A minibinder against a Mesomycoplasma Smr/MutS family protein

The binder covered a surface of this Mesomycoplasma Smr/MutS family protein made of beta strands, adjoining loops, the end of a helix and the C-terminal tail. Acidic side chains lay there beside aromatic and aliphatic ones.

Target sequence: MNNNWDRKYTIDLHGQNSDDAIIKLSNALFSFSNNENLDELEIIVGKGTGVLKIFIRDFLEKEGHFFIETEERDSFIVLKNNLKW

Starting binder, 70 residues: QSERAELRAIARRLLSMLERLFAREENGQPIELTPEEMDFAERYLDRVRNPSIRNKFRYLMRRAAENRAQ

All structures and outcomes here were computed, and none was tested experimentally. Each variant was made from, and compared with, the best design so far, called the working design. Mutations always refer to the binder.

1. Arg12Gln replaced a helix 1 arginine that formed salt bridges with target Asp39 and Glu40 and rested on Leu79. Predicted binding was greatly diminished. Glutamine kept the Leu79 contact but neither salt bridge, suggesting that charge pairing mattered here.

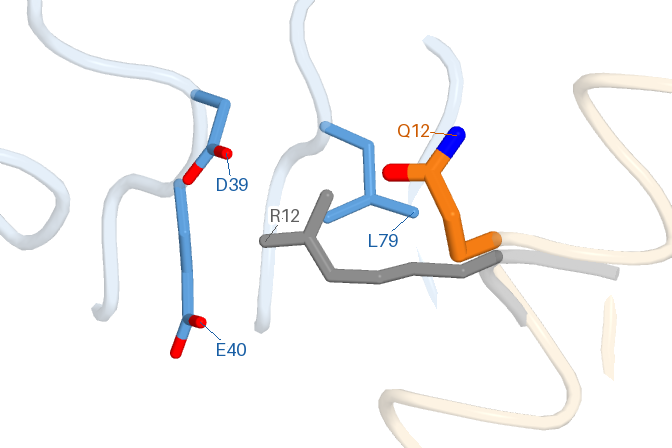
Arg12Gln beside target Asp39, Glu40 and Leu79, with the old side chain gray, the new one orange and target residues blue. These views use one predicted model apiece and draw its polar contacts as dashes; only those that persist from model to model count as bonds in the text.

2. Arg8Gln and Glu19Leu changed an arginine paired with target Glu40, near Lys8, and a glutamate lying against target Leu83. The variant showed much poorer predicted binding. It could not be placed reliably on the target; losing the salt bridge was a plausible cause, though neither mutation was tested alone.

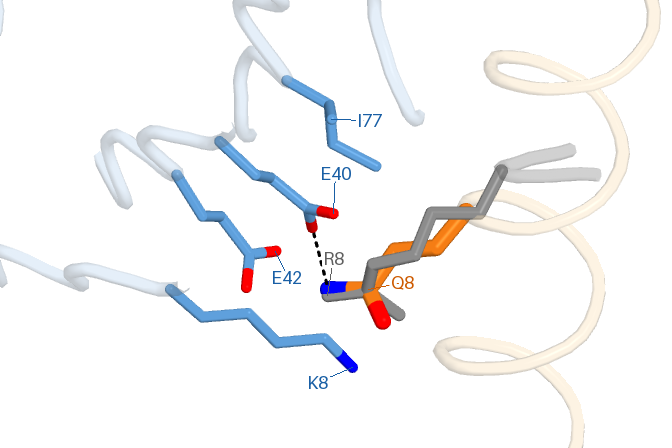
Arg8Gln with target Lys8, Glu40, Glu42 and Ile77.

3. Arg12Lys and Pro51Leu altered the arginine bridging target Asp39 and Glu40 and a helix 3 proline touching target Glu61. This variant was predicted to engage the target less strongly than the working design did. Binder Leu51 made a backbone hydrogen bond to Glu61, but Lys12 formed neither salt bridge. Arginine's reach and forked tip may therefore have mattered along with its charge.

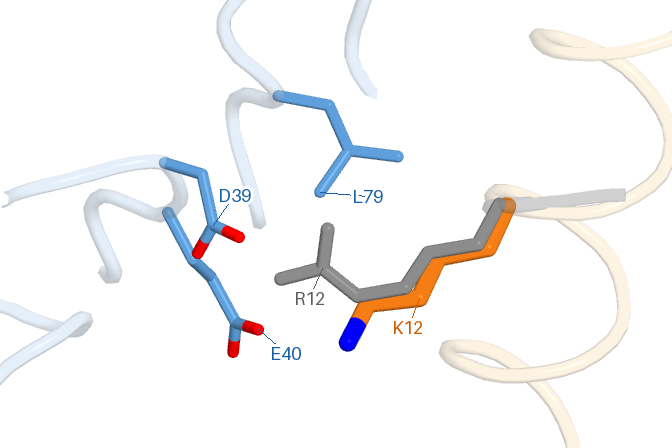
Arg12Lys with target Asp39, Glu40 and Leu79.

4. Ala11Lys, Arg49Lys and Lys56Met changed residues that touched, respectively, target Ile68, the strand from Phe67 to Glu69, and Trp85. Modelled binding fell sharply. No dependable complex emerged, so crowding by a long lysine at position 11 remained only a guess.

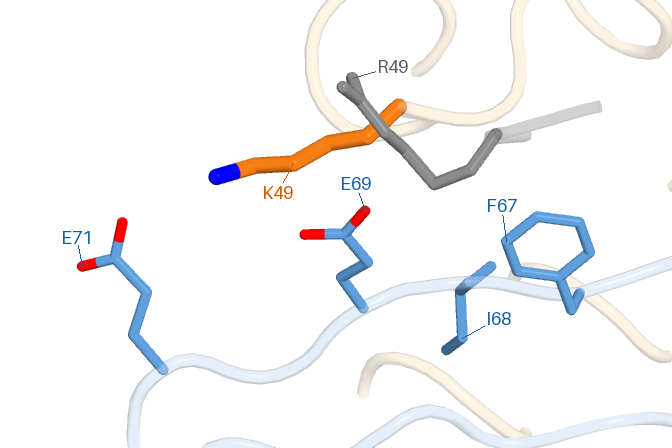
Arg49Lys, overlaid on the earlier design's pose, with target Phe67, Ile68, Glu69 and Glu71.

5. Glu19Phe, Ile53Val and Lys56Asn altered residues facing the target's tail: the first met Leu83, the second Phe66 and Trp85, and the third Trp85. The variant showed far poorer computed binding. Its placement was uncertain, and no single mutation could be blamed.

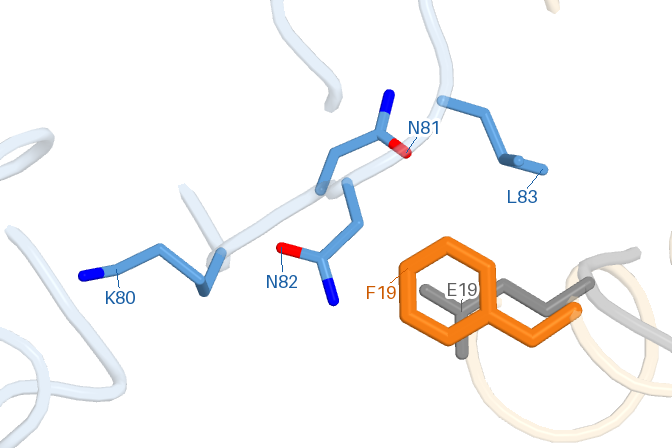
Glu19Phe with target Lys80, Asn81, Asn82 and Leu83.

6. Arg49Ala shortened a loop arginine that lay along target Phe67 to Glu69, forming a salt bridge with Glu69 but sitting near target Arg57. The variant was predicted to engage the target more strongly and became the working design. Alanine kept the backbone hydrogen bond to Phe67 and the packing against Phe67 and Ile68. Relief of repulsion from Arg57 may have outweighed the lost salt bridge.

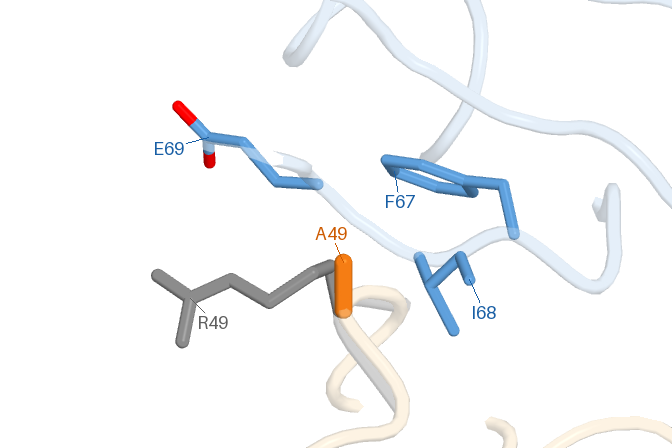
Arg49Ala with target Phe67, Ile68 and Glu69.

7. Ile53His replaced a helix 3 isoleucine nestled against target Phe66 and Trp85. Predicted binding was essentially preserved, and the mutation was not kept. Histidine retained both partners and also reached target His65 and Leu83, so wider contact alone brought no evident gain.

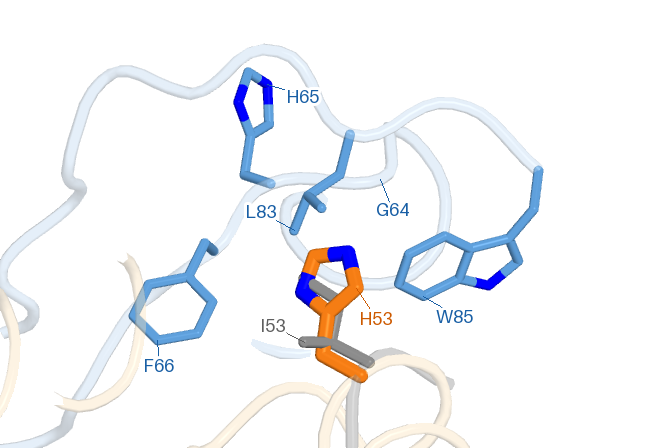
Ile53His with target His65, Phe66, Leu83 and Trp85.

8. Arg4Leu, Leu15Ser and Ala49Tyr changed an arginine paired with target Glu42, a leucine set against target Phe66, Leu79 and Asn81, and the alanine beside target Phe67. The variant showed much poorer predicted binding, with no trustworthy arrangement of the two chains. Removing a salt bridge and a hydrophobic anchor together probably undermined helix 1, although the tyrosine could have contributed.

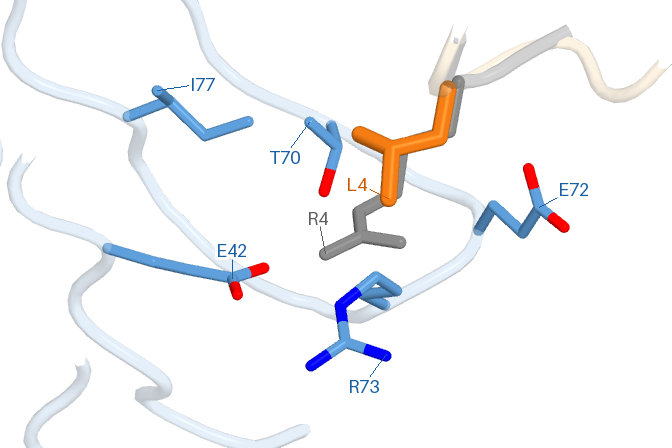
Arg4Leu with target Glu42, Thr70, Glu72, Arg73 and Ile77.

9. Arg47Val and Tyr59Glu replaced a helix 2 arginine that grazed target Phe67 and Ile68 and a helix 3 tyrosine with no consistent partner. The variant engaged the target more strongly in the prediction, and both mutations were carried forward. Valine settled against Ile68, a plausible hydrophobic gain, while binder Glu59 found no lasting contact; their effects were not separated. Binder Arg12 lost its bridge to target Asp39, which was apparently dispensable.

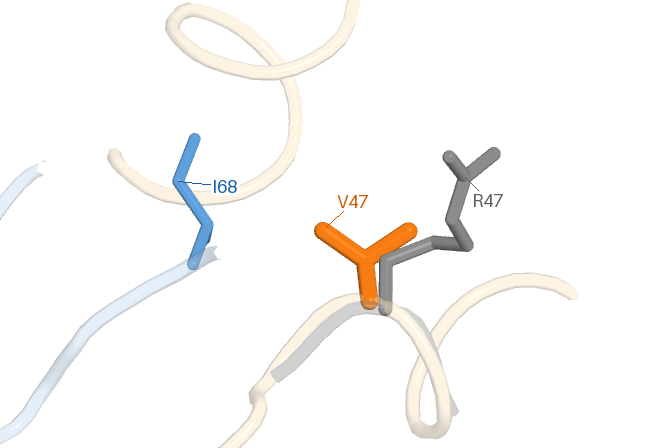
Arg47Val with target Ile68.

10. Leu14Val and Lys56Gly changed a helix 1 leucine that brushed target Phe66 and a helix 3 lysine lying on target Trp85. Computed binding was diminished. Valine made firmer contact with Phe66, but glycine scarcely reached Trp85. Lost packing, or glycine's tendency to loosen helices, could explain the decline.

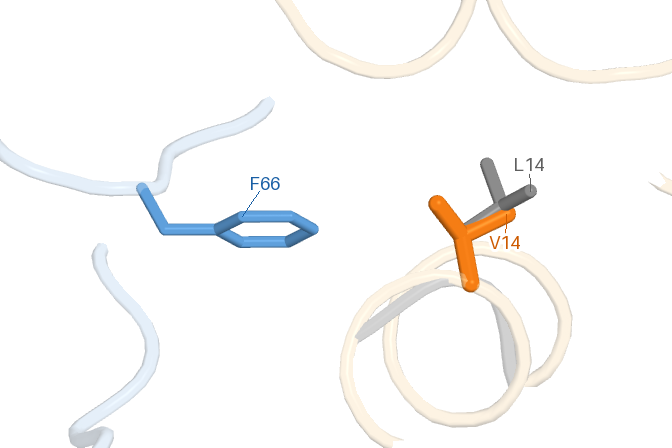
Leu14Val with target Phe66.

11. Gln1Glu, Leu7Pro and Leu15Lys altered a residue with a backbone hydrogen bond to target Glu72, a leucine skimming target Ile68 and Glu69, and the leucine among target Phe66, Leu79, Asn81 and Leu83. The variant showed poorer predicted binding. Binder Lys15 bonded to the backbone of target Lys80, but Glu1 had no stable partner and binder Arg4 lost its bridge to target Glu42. Proline may have disturbed helix 1, and lysine brought charge into a largely nonpolar patch.

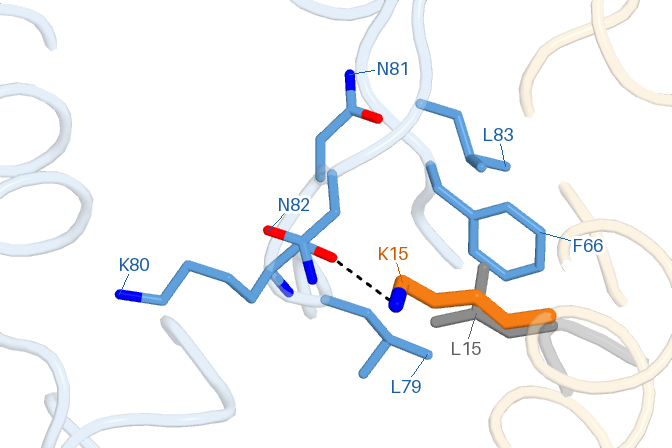
Leu15Lys with target Phe66, Leu79, Lys80, Asn81 and Leu83.

12. Phe22Tyr added a hydroxyl to a helix 1 ring touching target Leu83, Lys84 and Trp85. The variant was expected to engage the target about as strongly as the working design, which stayed in place. Tyrosine kept Leu83 and Lys84 but not Trp85, suggesting some tolerance at this edge.

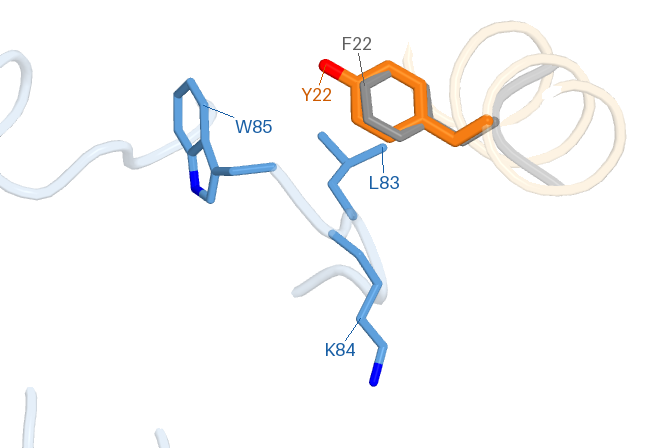
Phe22Tyr with target Leu83, Lys84 and Trp85.

13. Leu15Phe and Val48Met enlarged two residues that met target Phe66, one from helix 1 and one from the loop. Predicted binding dropped steeply. No reliable complex was available to explain this, though the larger side chains may have overfilled the space around Phe66.

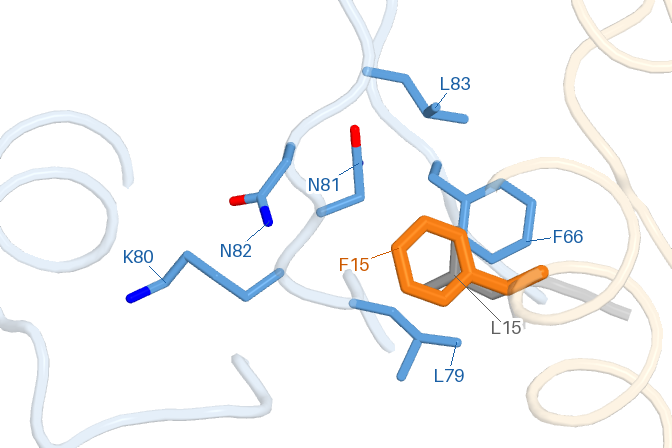
Leu15Phe with target Phe66, Leu79, Asn81 and Leu83.

14. Glu26Asp and Lys56Leu changed a helix 1 glutamate just reaching target Lys84 and the lysine on target Trp85. The variant showed roughly unchanged modelled binding and was not retained. Aspartate remained peripheral and leucine still lay on Trp85, suggesting that position 56 contributed through its hydrocarbon more than its charge.

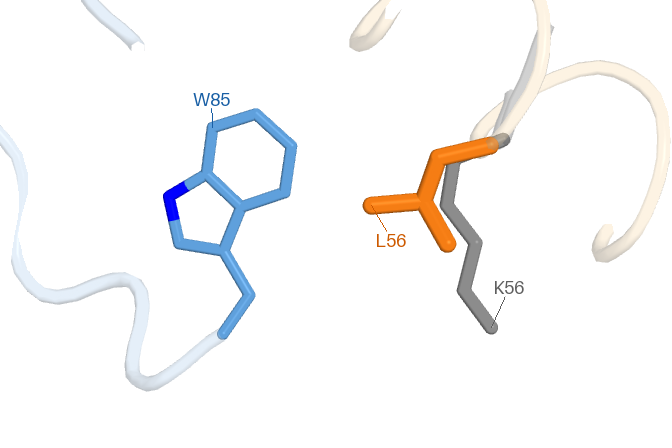
Lys56Leu with target Trp85.

15. Leu15Glu and Pro51Glu replaced the leucine against target Phe66 and Leu79 and the proline against target Glu61. The variant was predicted to engage the target far less strongly than the working design did. Binder Glu15 lost Leu79, while Glu51 made a backbone hydrogen bond to Glu61 but brought like charges together. Both that repulsion and a carboxylate on a nonpolar patch were likely costs.

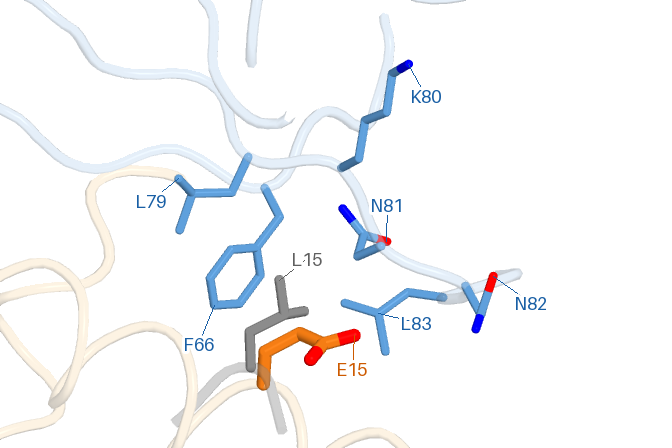
Leu15Glu with target Phe66, Leu79, Asn81 and Leu83.

16. Gln1Met, Leu7Lys and Ile53His changed the residue bonded to target Glu72, the leucine skimming target Ile68 and Glu69, and the isoleucine on target Phe66 and Trp85. Predicted binding was enhanced, and all three entered the working design. Binder Lys7 and His53 formed hydrogen bonds to the backbones of target Glu69 and Gly64, respectively. Met1 had no regular partner, but binder Ser2 bonded to target Glu72, and Glu3 to the backbone of target Glu71. Since Ile53His alone had been neutral in an earlier design, the gain may have come from the N-terminal changes or from the combination.

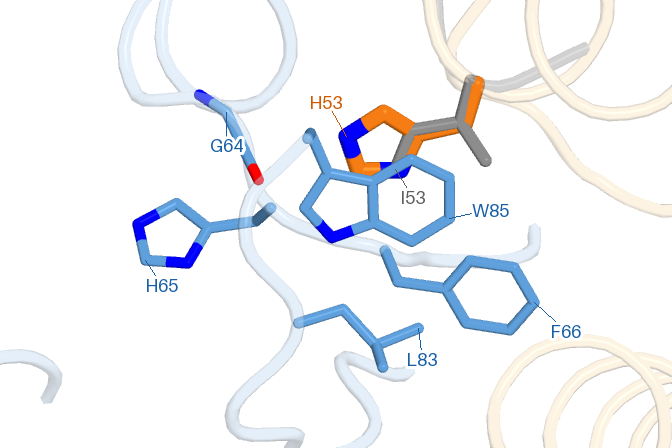
Ile53His with target Gly64, His65, Phe66 and Trp85.

17. Glu19Asp, Ala49Leu and His53Arg altered the glutamate on target Leu83, the alanine on target Phe67 and Ile68, and the histidine contacting target Gly64, His65, Phe66 and Trp85. The variant showed much poorer computed binding. Binder Asp19 traded Leu83 for a hydrogen bond to Trp85, Leu49 added target Glu69, and Arg53 lost His65 while bonding to the backbones of Gly64 and Trp85. These contacts did not explain so large a decline.

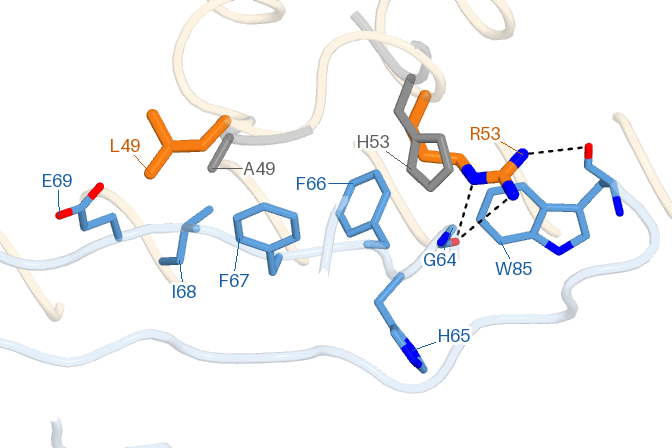
His53Arg and Ala49Leu with target Gly64 through Glu69 and Trp85.

18. Ala49Met and Asn50Ser changed the same alanine and its loop neighbour, which bonded to the backbones of target Glu61 and His65. The variant was modelled as engaging the target less strongly than the working design did. Methionine added contact with target Glu69, but serine bonded only to Glu61, and binder His53 lost hold of target Gly64 and His65. Serine was probably too short to replace asparagine's bridging role.

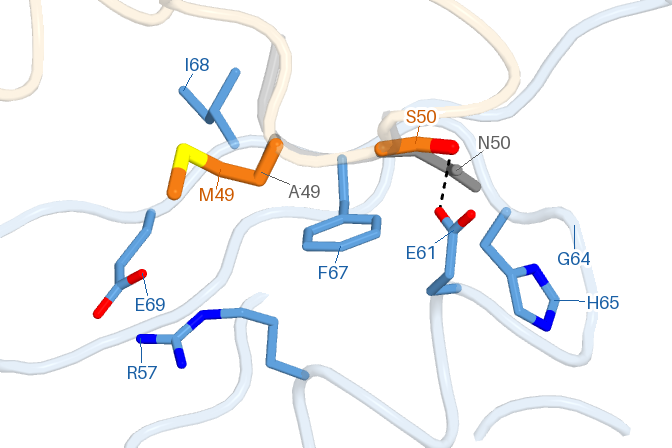
Ala49Met and Asn50Ser with target Glu61, His65, Phe67, Ile68 and Glu69.

19. Ala49Ile enlarged the alanine lying against target Phe67 and Ile68. Predicted binding was about the same, and alanine stayed. Isoleucine kept the backbone bond to Phe67 and also touched target Arg57 and Glu69, so the extra bulk appeared tolerable but unrewarding.

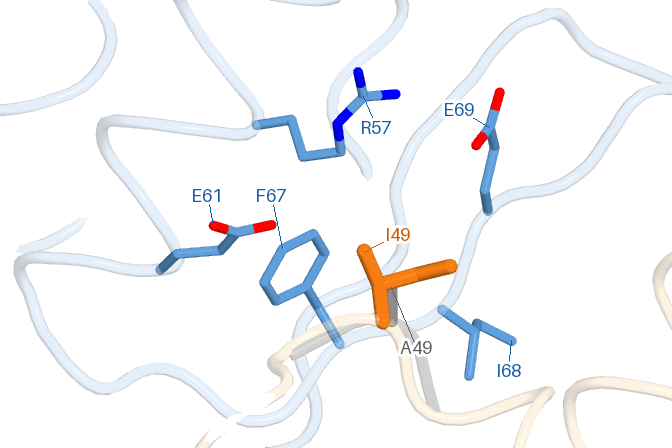
Ala49Ile with target Arg57, Phe67, Ile68 and Glu69.

The best design overall was variant 16, carrying Gln1Met, Leu7Lys, Arg47Val, Arg49Ala, Ile53His and Tyr59Glu. Its predicted binding was far better than that of the starting binder, and its interface was modelled with confidence.

Final sequence: MSERAEKRAIARRLLSMLERLFAREENGQPIELTPEEMDFAERYLDVVANPSHRNKFRELMRRAAENRAQ

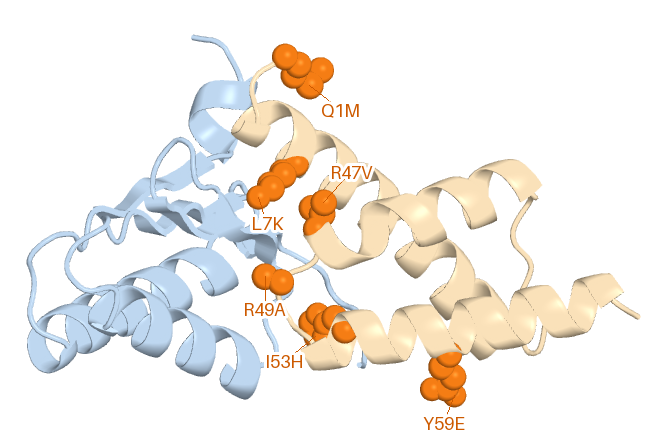
The final complex, with the target pale blue, the binder pale orange and side chains that differ from the start as orange spheres.

The predictions favored a binder whose first helix matched the target's charged and nonpolar patches in turn. Arginines at binder positions 4, 8 and 12 paired with target Glu42 and Glu40, with the clearest evidence for Arg12. Further along, Leu15, Leu18 and an aromatic residue at 22 covered the patch formed by target Phe66, Leu79, Leu83 and Trp85. Every variant that replaced Leu15 with a polar, charged or bulkier residue fared worse, although each carried other mutations.

Along the target's Phe67 strand, the predictions favored compact nonpolar residues at binder positions 47 and 48, an uncharged residue such as alanine or isoleucine keeping the backbone bond at 49, and asparagine at 50. Histidine or isoleucine suited position 53, and lysine or leucine at 56 could cover target Trp85. Hydrogen bonds from the binder's N-terminal region to the target backbone also accompanied a gain. The predictions argued against replacing the interface arginines of helix 1 and, less certainly because mutations came together, against proline at 7, glycine at 56, replacing Glu19, or placing an acidic residue beside target Glu61.